The starting design is an antibody Fv whose heavy chain (HC) and light chain (LC) sit against several loops and nearby helices of a glutaredoxin from Pseudomonadota. All structures and binding effects here are computed rather than measured, and may be mistaken.

Target: MSNVVLYTKAYCPFCQRARALLDSKGVQYTNFDIGVQPELRDEMIAKAGGASTVPQIFINDEHIGGCDDMMAIEAQGQLDKKLNATQNA

Starting design: VH: EVQLVESGGGLVQPGGSLRLSCAASGFTFDGYDLHWVRQAPGKGLEWVASILPKLDLGYYADSVKGRFTISADTSKNTAYLQMNSLRAEDTAVYYCARFDYQGPKDIDGFAYWGQGTLVTVSS VL: DIQMTQSPSSLSASVGDRVTITCRASQSINNYLAWYQQKPGKAPKLLIYSASNLQSGVPSRFSGSRSGTDFTLTISSLQPEDFATYYCQQLKSLPLTFGQGTKVEIK

Modelled complex:
């Protein structure tokens, strides 16, 4: 239903925390490990408006930000709405 | 300039305790993983523990789990390694190192190390 | 745990020689491998990260390569200042294990 994409590295405590939240909600997501394919790092930076840290999280092509940003949205009670939103064409 | 300075090493008897400090400067402290790596005299490098201060998440090697506790005080830009129930095999130089997967250069490695502090556990 | 098997444990070579040191990971670690140089009494110094990327300030005679789970550090023309012990480290998963080390001695 929703399209959730993360750009991550293998050893990344922030990435683990972000995935743990999504896992707890039963969310399916695509995980791109930027340490495996260098071109994915460039793709992440371009899509994230220049941000180069991991994770970078996208829900229905909206750039959510990093782990802290997603946690803040969850704390405000808004994350489920973004996860369930219908993507406009 | 990134700097890491270890302190708190010394001589201690088996079963004793020590607390090591890693004082950090030149970077945003709570956004970076800090690691302890030790080296017994004449031996190789061994990863011991890590902490990400922002998340207060500590991880440990099996050889020290249950005996060592890693912590951080962001107000002092300092990480600590509390070492309890020390054994002779804990004798080593203890290095503090920064793993910079969050830095602008995206370096997957320990690019910054302290000078090390010696811990000797001897009866 | 991912074990890193480093070889040889020591070697002697002359200035100008090509030196090769290898590490084998016990399972796939992709490109999450670093190489360090350590001189007596000093902290390790990062040489290579992500298997083949040269750290800033490191001479170009150092290079790293990967074939599957086998990783190689090469010094193309050994210099007197390259006398040191070299370590590989996997950075894919905890514990972040090191190889046993290779001591390089200059004849």
């Amino acid at each position: 239903m929703s399209n959730v994409v993360l750009y991550t590295k293998a050893y990344c405590p922030f990435c683990q925390r972000a995935r743990a939240l999504l896992d707890s909600k039963g969310v399916q997501y695509t995980n791109f490990d930027i340490g495996v394919q260098p071109e994915l790092r460039d793709e992440m930076i371009a899509k994230a408006g220049g941000a180069s840290t991991v994770p970078q999280i996208f829900i229905n092509d909206e750039h959510i930000g990093g782990c802290d940003d997603m946690m803040a949205i969850e704390a405000q009670g808004q994350l489920d709405k973004k996860l369930n939103a219908t993507q406009n064409a | 300039e990134v700097q890491l300075v270890e302190s708190g090493g010394g001589l201690v008897q088996p079963g004793g305790s020590l607390r090591l400090s890693c004082a950090a400067s030149g970077f945003t402290f709570d956004g970076y993983d800090l690691h302890w790596v030790r080296q017994a005299p004449g031996k190789g490098l061994e990863w011991v523990a890590s902490i990400l201060p922002k998340l207060d998440l500590g991880y440990y090697a099996d050889s020290v789990k249950g005996r060592f506790t890693i912590s951080a005080d962001t107000s002092k830009n300092t990480a600590y390694l509390q070492m309890n129930s020390l054994r002779a095999e804990d004798t080593a130089v203890y290095y503090c190192a920064r793993f910079d997967y969050q830095g602008p250069k995206d370096i997957d490695g320990f690019a910054y190390w302290g000078q090390g502090t010696l811990v000797t556990v001897s009866s | 745990d991912i074990q890193m098997t480093q070889s040889p444990s020591s070697l002697s070579a002359s200035v100008g020689d090509r030196v090769t040191i290898t590490c084998r990971a016990s399972q796939s670690i992709n490109n999450y491998l670093a190489w360090y140089q350590q001189k007596p009494g000093k902290a390790p110094k990062l040489l290579i990260y992500s298997a083949s990327n040269l750290q800033s300030g490191v001479p170009s005679r150092f290079s790293g390569s990967r074939s599957g789970t086998d990783f190689t550090l090469t010094i193309s023309s050994l210099q007197p200042e390259d006398f040191a012990t070299y370590y590989c480290q996997q950075l894919k998963s905890l514990p972040l294990t090191f190889g046993q080390g290779t001591k390089v001695e200059i004849k």

Numbering runs sequentially along each chain, not by an antibody scheme, and binder residues carry HC or LC. Target Y11 lies among HC D33, HC H35, HC F99 and LC L94. The second HC loop covers target P13 and F14, the third forms salt bridges with target K9 and R41, and the first LC loop meets target A10, D33, G35 and V36. Each variant is built on the best design so far, the incumbent, and compared with it.

## HC G31S and P104F

HC G31 grazes target F14, and HC P104 grazes target R41. Is predicted binding lost with HC G31S and P104F?

Result: No, it is preserved, and the incumbent stays. The serine remains marginal, the phenylalanine finds no lasting partner, and HC Y101 leaves target V54. Both positions seem peripheral enough to tolerate these swaps.

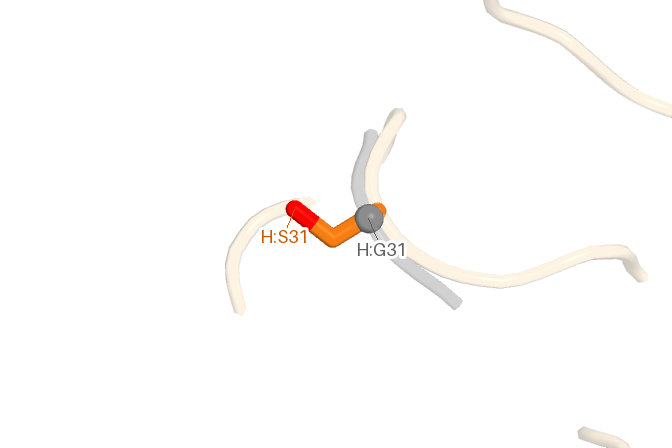
HC G31S, with the old side chain gray and the new one orange; target residues, blue in other close-ups, are too distant to appear. The close-ups each come from a single predicted structure, whose polar contacts are dashed; the text goes by what most predictions agree on, which may be fewer bonds.

## HC Y101K and LC Y32L

HC Y101 rests against target C12, P13 and V54. LC Y32 hydrogen-bonds to target D33 and the backbone of target A10 and G35. Is the variant with HC Y101K and LC Y32L expected to bind less well than the incumbent?

Result: Yes, far less well. It cannot be placed reliably on the target. Two aromatic rings go at once, so neither swap can take the blame alone.

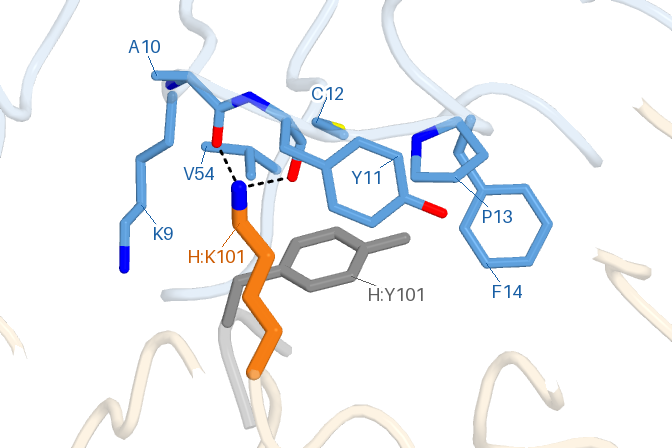
HC Y101K near target C12, P13 and V54.

## LC Y32A

Alanine removes both the ring that lies against target A10, D33 and G35 and its hydrogen-bonding hydroxyl. Is LC Y32A predicted to be the better binder?

Result: No, it is predicted to be far worse, with no dependable binding position. This single swap suggests that the tyrosine is an anchor.

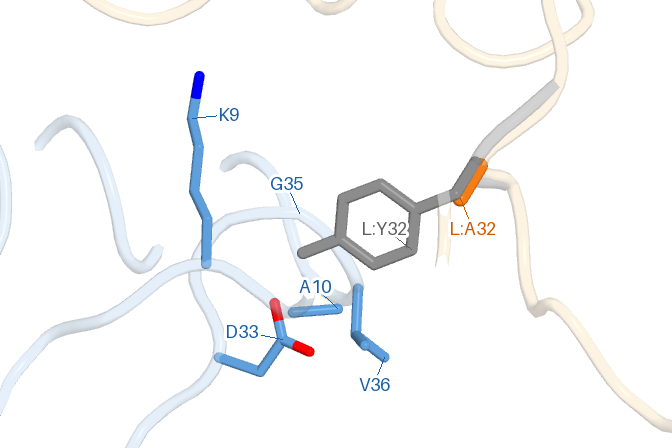
LC Y32A near target A10, D33 and G35.

## HC D108N and LC L91M

HC D108 forms a salt bridge with target K9, while LC L91 only brushes target Y11. Do HC D108N and LC L91M bring about stronger predicted binding?

Result: No, it weakens sharply, and the arrangement of the complex becomes uncertain. Asparagine keeps aspartate's size without its charge, so losing the salt bridge is a plausible cause, though the methionine may contribute.

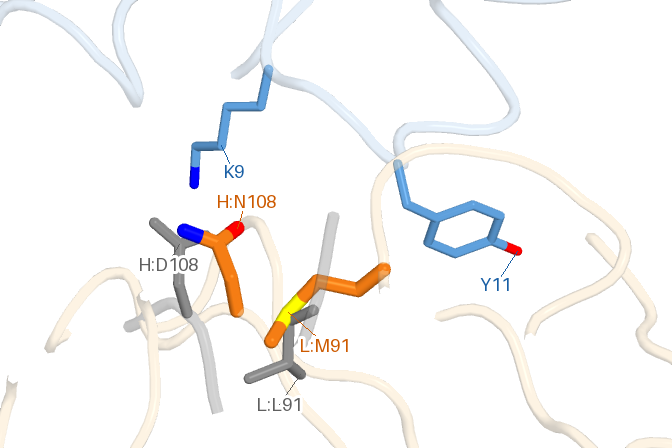
HC D108N and LC L91M with target K9 and Y11.

## HC D33R

HC D33 hydrogen-bonds to target Y11 and also touches target P13. Is predicted binding lost with HC D33R?

Result: Yes, it declines steeply, and no convincing complex emerges. A long, positive arginine probably cannot fit where a short acid meets target Y11.

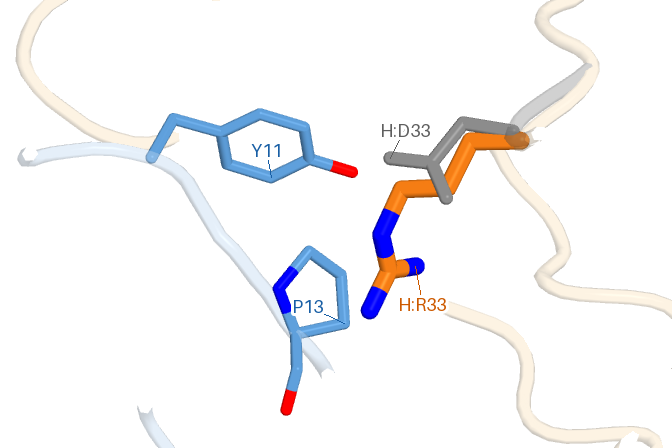
HC D33R beside target Y11 and P13.

## HC Y101V

A small, branched side chain replaces the ring lying against target C12, P13 and V54. Is HC Y101V expected to bind less well than the incumbent?

Result: Yes, less well. Valine only skims target Y11 and P13. HC Q102 also loses its hydrogen bond to the target V54 backbone, and HC D108 fits less closely against target K9. The ring may both fill space and brace its loop.

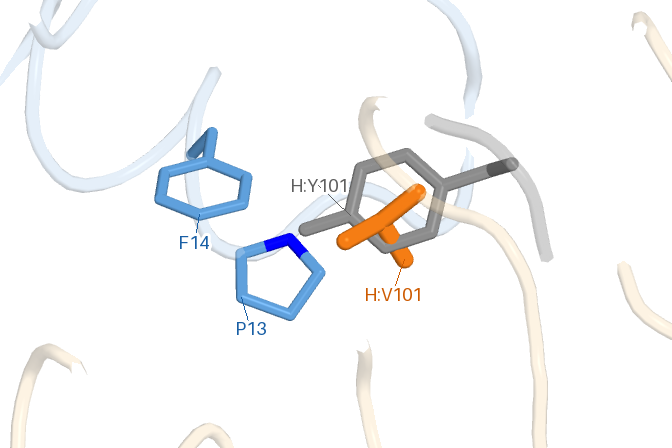
HC Y101V near target P13 and F14.

## LC K92Y and L94I

In the third LC loop, LC K92 contacts target A10 and LC L94 contacts target Y11. Is the variant with LC K92Y and L94I predicted to be the better binder?

Result: Yes, it is predicted better and becomes the incumbent. Both positions keep their partners. HC Y101 gains contact with target K9 and Y11, while target P13 leaves HC D33 and HC Y101 and meets HC Y59. An uncharged ring may suit target A10 better than lysine does, or isoleucine may fit target Y11 better, but the swaps are not tested separately.

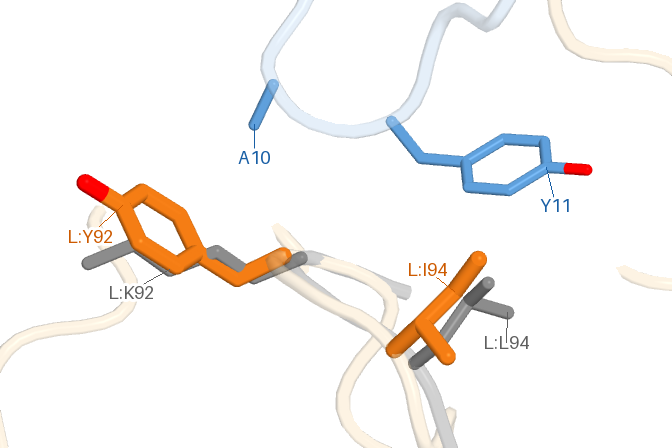
LC K92Y and L94I with target A10 and Y11.

## HC L52V

HC L52 lies on the hydrophobic patch formed by target P13 and F14. Does HC L52V bring about stronger predicted binding than the incumbent's?

Result: Yes, modelled binding strengthens, and the swap is kept. Valine retains both contacts, and a backbone-to-backbone hydrogen bond appears between LC Y92 and target Y11. The shorter side chain may let the target settle more snugly.

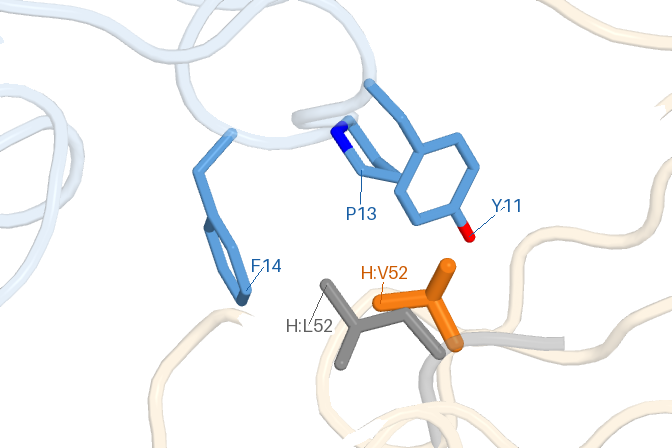
HC L52V beside target Y11, P13 and F14.

## HC Y59I and LC N30Y

HC Y59 touches target P13 and hydrogen-bonds to target Q16, while LC N30 rests on target V36. Is predicted binding lost with HC Y59I and LC N30Y?

Result: No, it improves, and both swaps join the incumbent. LC Y30 stays on target V36, while HC I59 makes only glancing contact with target Y11 and P13. The bond to target Q16 goes, as do those from LC N31 and LC Y92 to the target backbone. A broad ring may cover the nonpolar valine better, but the contacts alone do not explain the gain.

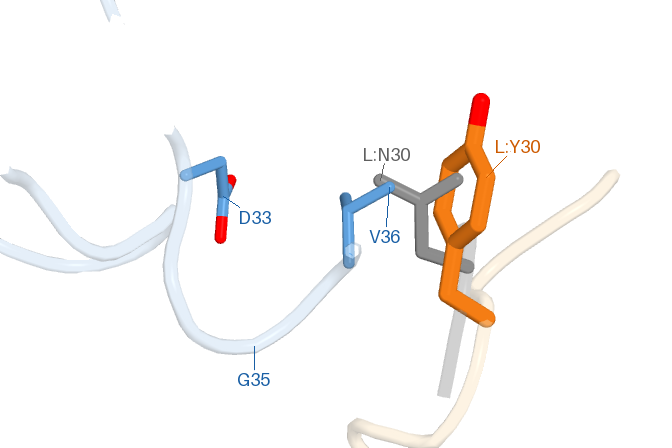
LC N30Y near target D33, G35 and V36.

## HC S50I and L55I

HC S50 hydrogen-bonds to target Y11, and HC L55 spans target P13, F14 and R17. Is the variant with HC S50I and L55I expected to bind less well than the incumbent?

Result: Yes, far less well. HC I50 touches target Y11 without the hydrogen bond, and that tyrosine loses contact with HC H35 and LC L96. HC I55 no longer reaches target P13. Crowding around target Y11 is a likely cause, though either swap could matter.

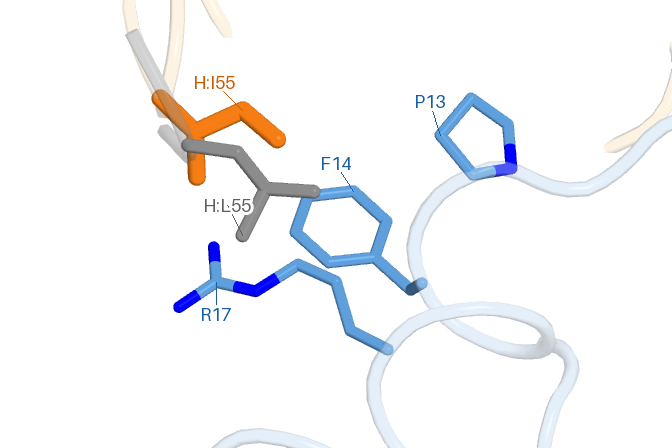
HC L55I with target P13, F14 and R17.

## HC D33F and D108Q

HC D33 hydrogen-bonds to target Y11, and HC D108 pairs with target K9. Is the variant with HC D33F and D108Q predicted to be the better binder?

Result: No, it is predicted to be much worse, with no trustworthy placement. Phenylalanine's side chain cannot make the hydrogen bond and glutamine cannot make the salt bridge, so either loss, or both, could be responsible.

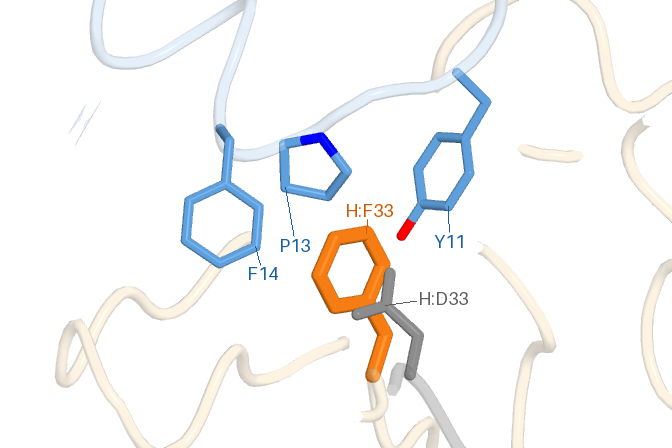
HC D33F near target Y11, P13 and F14.

## LC Y32S

LC Y32 still holds target A10, D33 and G35, and serine offers a hydroxyl on a shorter side chain. Does LC Y32S bring about stronger predicted binding?

Result: No, it weakens greatly. Serine makes no persistent contact. HC H35 gains a hydrogen bond to target Y11, but HC D33 fits less closely there and HC Y101 loses its backbone bond to target K9. A hydroxyl apparently does little without the ring's reach.

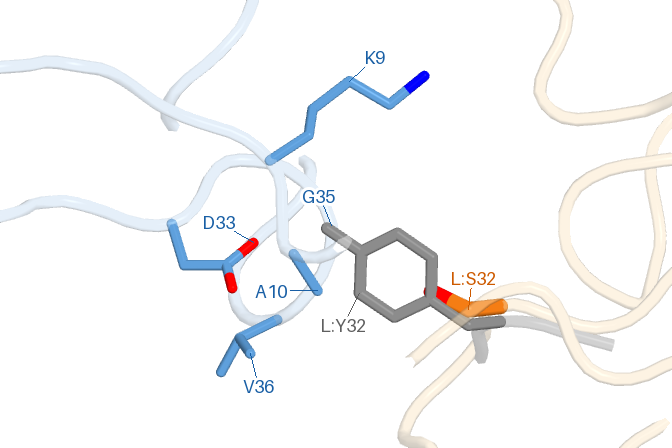
LC Y32S near target A10, D33 and G35.

## LC Y32N

An amide, able to donate and accept hydrogen bonds, replaces the same tyrosine at target A10, D33 and G35. Is predicted binding lost with LC Y32N?

Result: Yes, it falls a long way. Asparagine scarcely reaches target A10, and LC L96 loses contact with target Y11. As with alanine and serine, the side chain seems too small for this site.

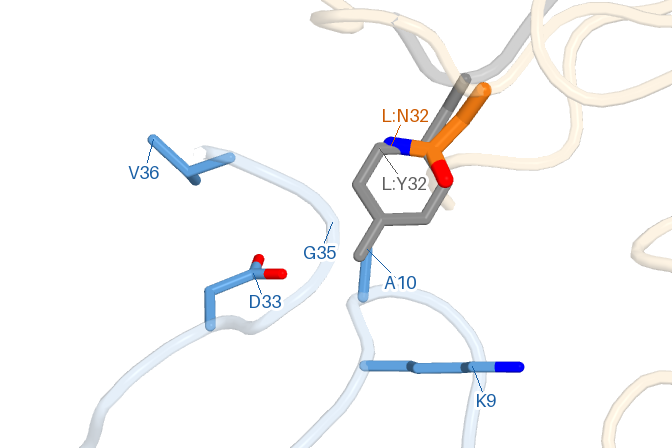
LC Y32N near target A10, D33 and G35.

## HC Y101F and D106I

HC Y101 now contacts target K9, Y11, C12 and V54, and its backbone hydrogen-bonds to that lysine. HC D106 forms salt bridges with target K9 and R41. Is the variant with HC Y101F and D106I expected to bind less well than the incumbent?

Result: Yes, by a wide margin. The phenylalanine shifts to target P13 and F14, and the isoleucine touches target K9, I34 and R41 with no charge to offer. HC Q102 lets go of target V54, and new contacts with target S52 and D68 do not compensate. Lost charge pairing and a rearranged loop probably matter, but the two swaps cannot be disentangled.

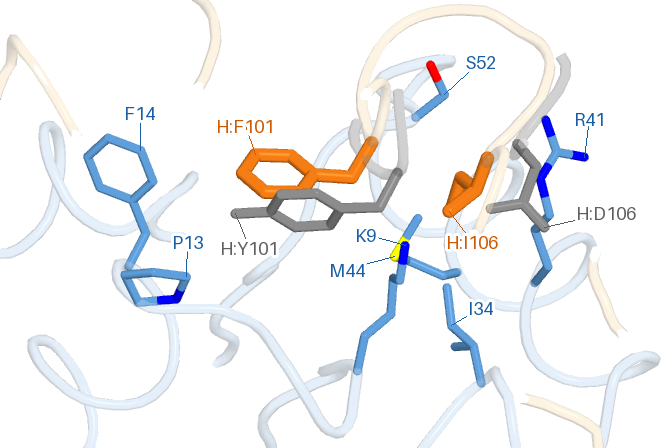
HC Y101F and D106I with target K9, P13, F14, I34 and R41.

## HC I59K

HC I59 sits at the fringe of target Y11 and P13. Is HC I59K predicted to be the better binder?

Result: No, it is predicted to be comparable, so the incumbent keeps isoleucine. Lysine finds no regular partner, which suggests that the isoleucine's light contacts contribute little.

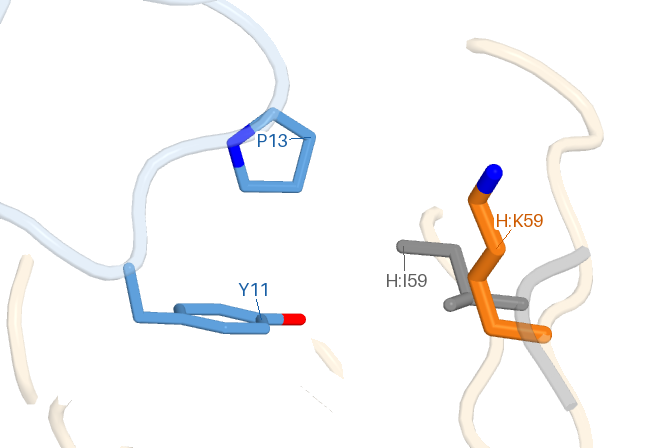
HC I59K near target Y11 and P13.

## HC D33R and LC L91V

HC D33 still hydrogen-bonds to target Y11, and LC L91 lightly touches target A10 and Y11. Do HC D33R and LC L91V bring about stronger predicted binding?

Result: No, it weakens severely, and the binder's position is unresolved. The arginine alone does similar damage in the starting design, so it probably suffices here, leaving the valine's effect unknown.

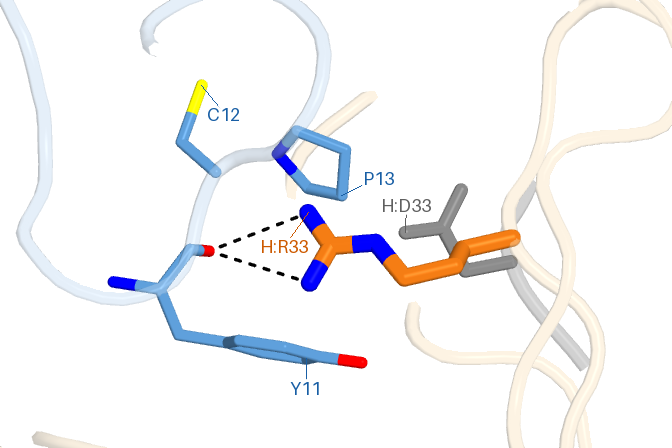
HC D33R beside target Y11, C12 and P13.

## What this target wants

The best design overall carries HC L52V and Y59I with LC N30Y, K92Y and L94I. It is predicted to bind far better than the starting design, with a confidently modelled interface.

Final design: VH: EVQLVESGGGLVQPGGSLRLSCAASGFTFDGYDLHWVRQAPGKGLEWVASIVPKLDLGIYADSVKGRFTISADTSKNTAYLQMNSLRAEDTAVYYCARFDYQGPKDIDGFAYWGQGTLVTVSS VL: DIQMTQSPSSLSASVGDRVTITCRASQSIYNYLAWYQQKPGKAPKLLIYSASNLQSGVPSRFSGSRSGTDFTLTISSLQPEDFATYYCQQLYSIPLTFGQGTKVEIK

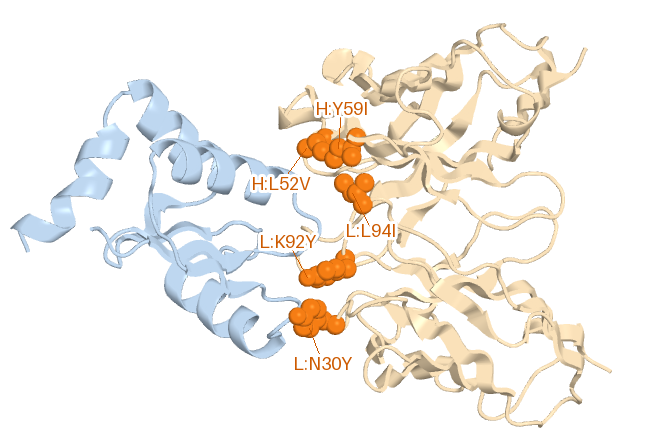
The whole final complex, with the target pale blue, the binder pale orange and the side chains that differ from the start as orange spheres.

The predictions favor keeping tyrosine at LC 32 to reach target A10, D33 and G35, tyrosine at HC 101 beside target C12 and V54, and a short aspartate at HC 33 to bond with target Y11. On the evidence of paired swaps only, they also favor a small hydrogen-bonding serine at HC 50 and acids at HC 106 and HC 108 facing the positive patch of target K9 and R41.

The predicted gains come from around these anchors. Valine at HC 52, against target P13 and F14, is the only one shown by a single swap. Tyrosines at LC 30 and LC 92 and isoleucine at LC 94 belong to favorable pairs, while HC 59 accepts isoleucine or lysine about equally. The predictions argue against shrinking the anchoring tyrosines, putting bulky side chains in place of target Y11's polar partners, or neutralizing the acids of the third HC loop.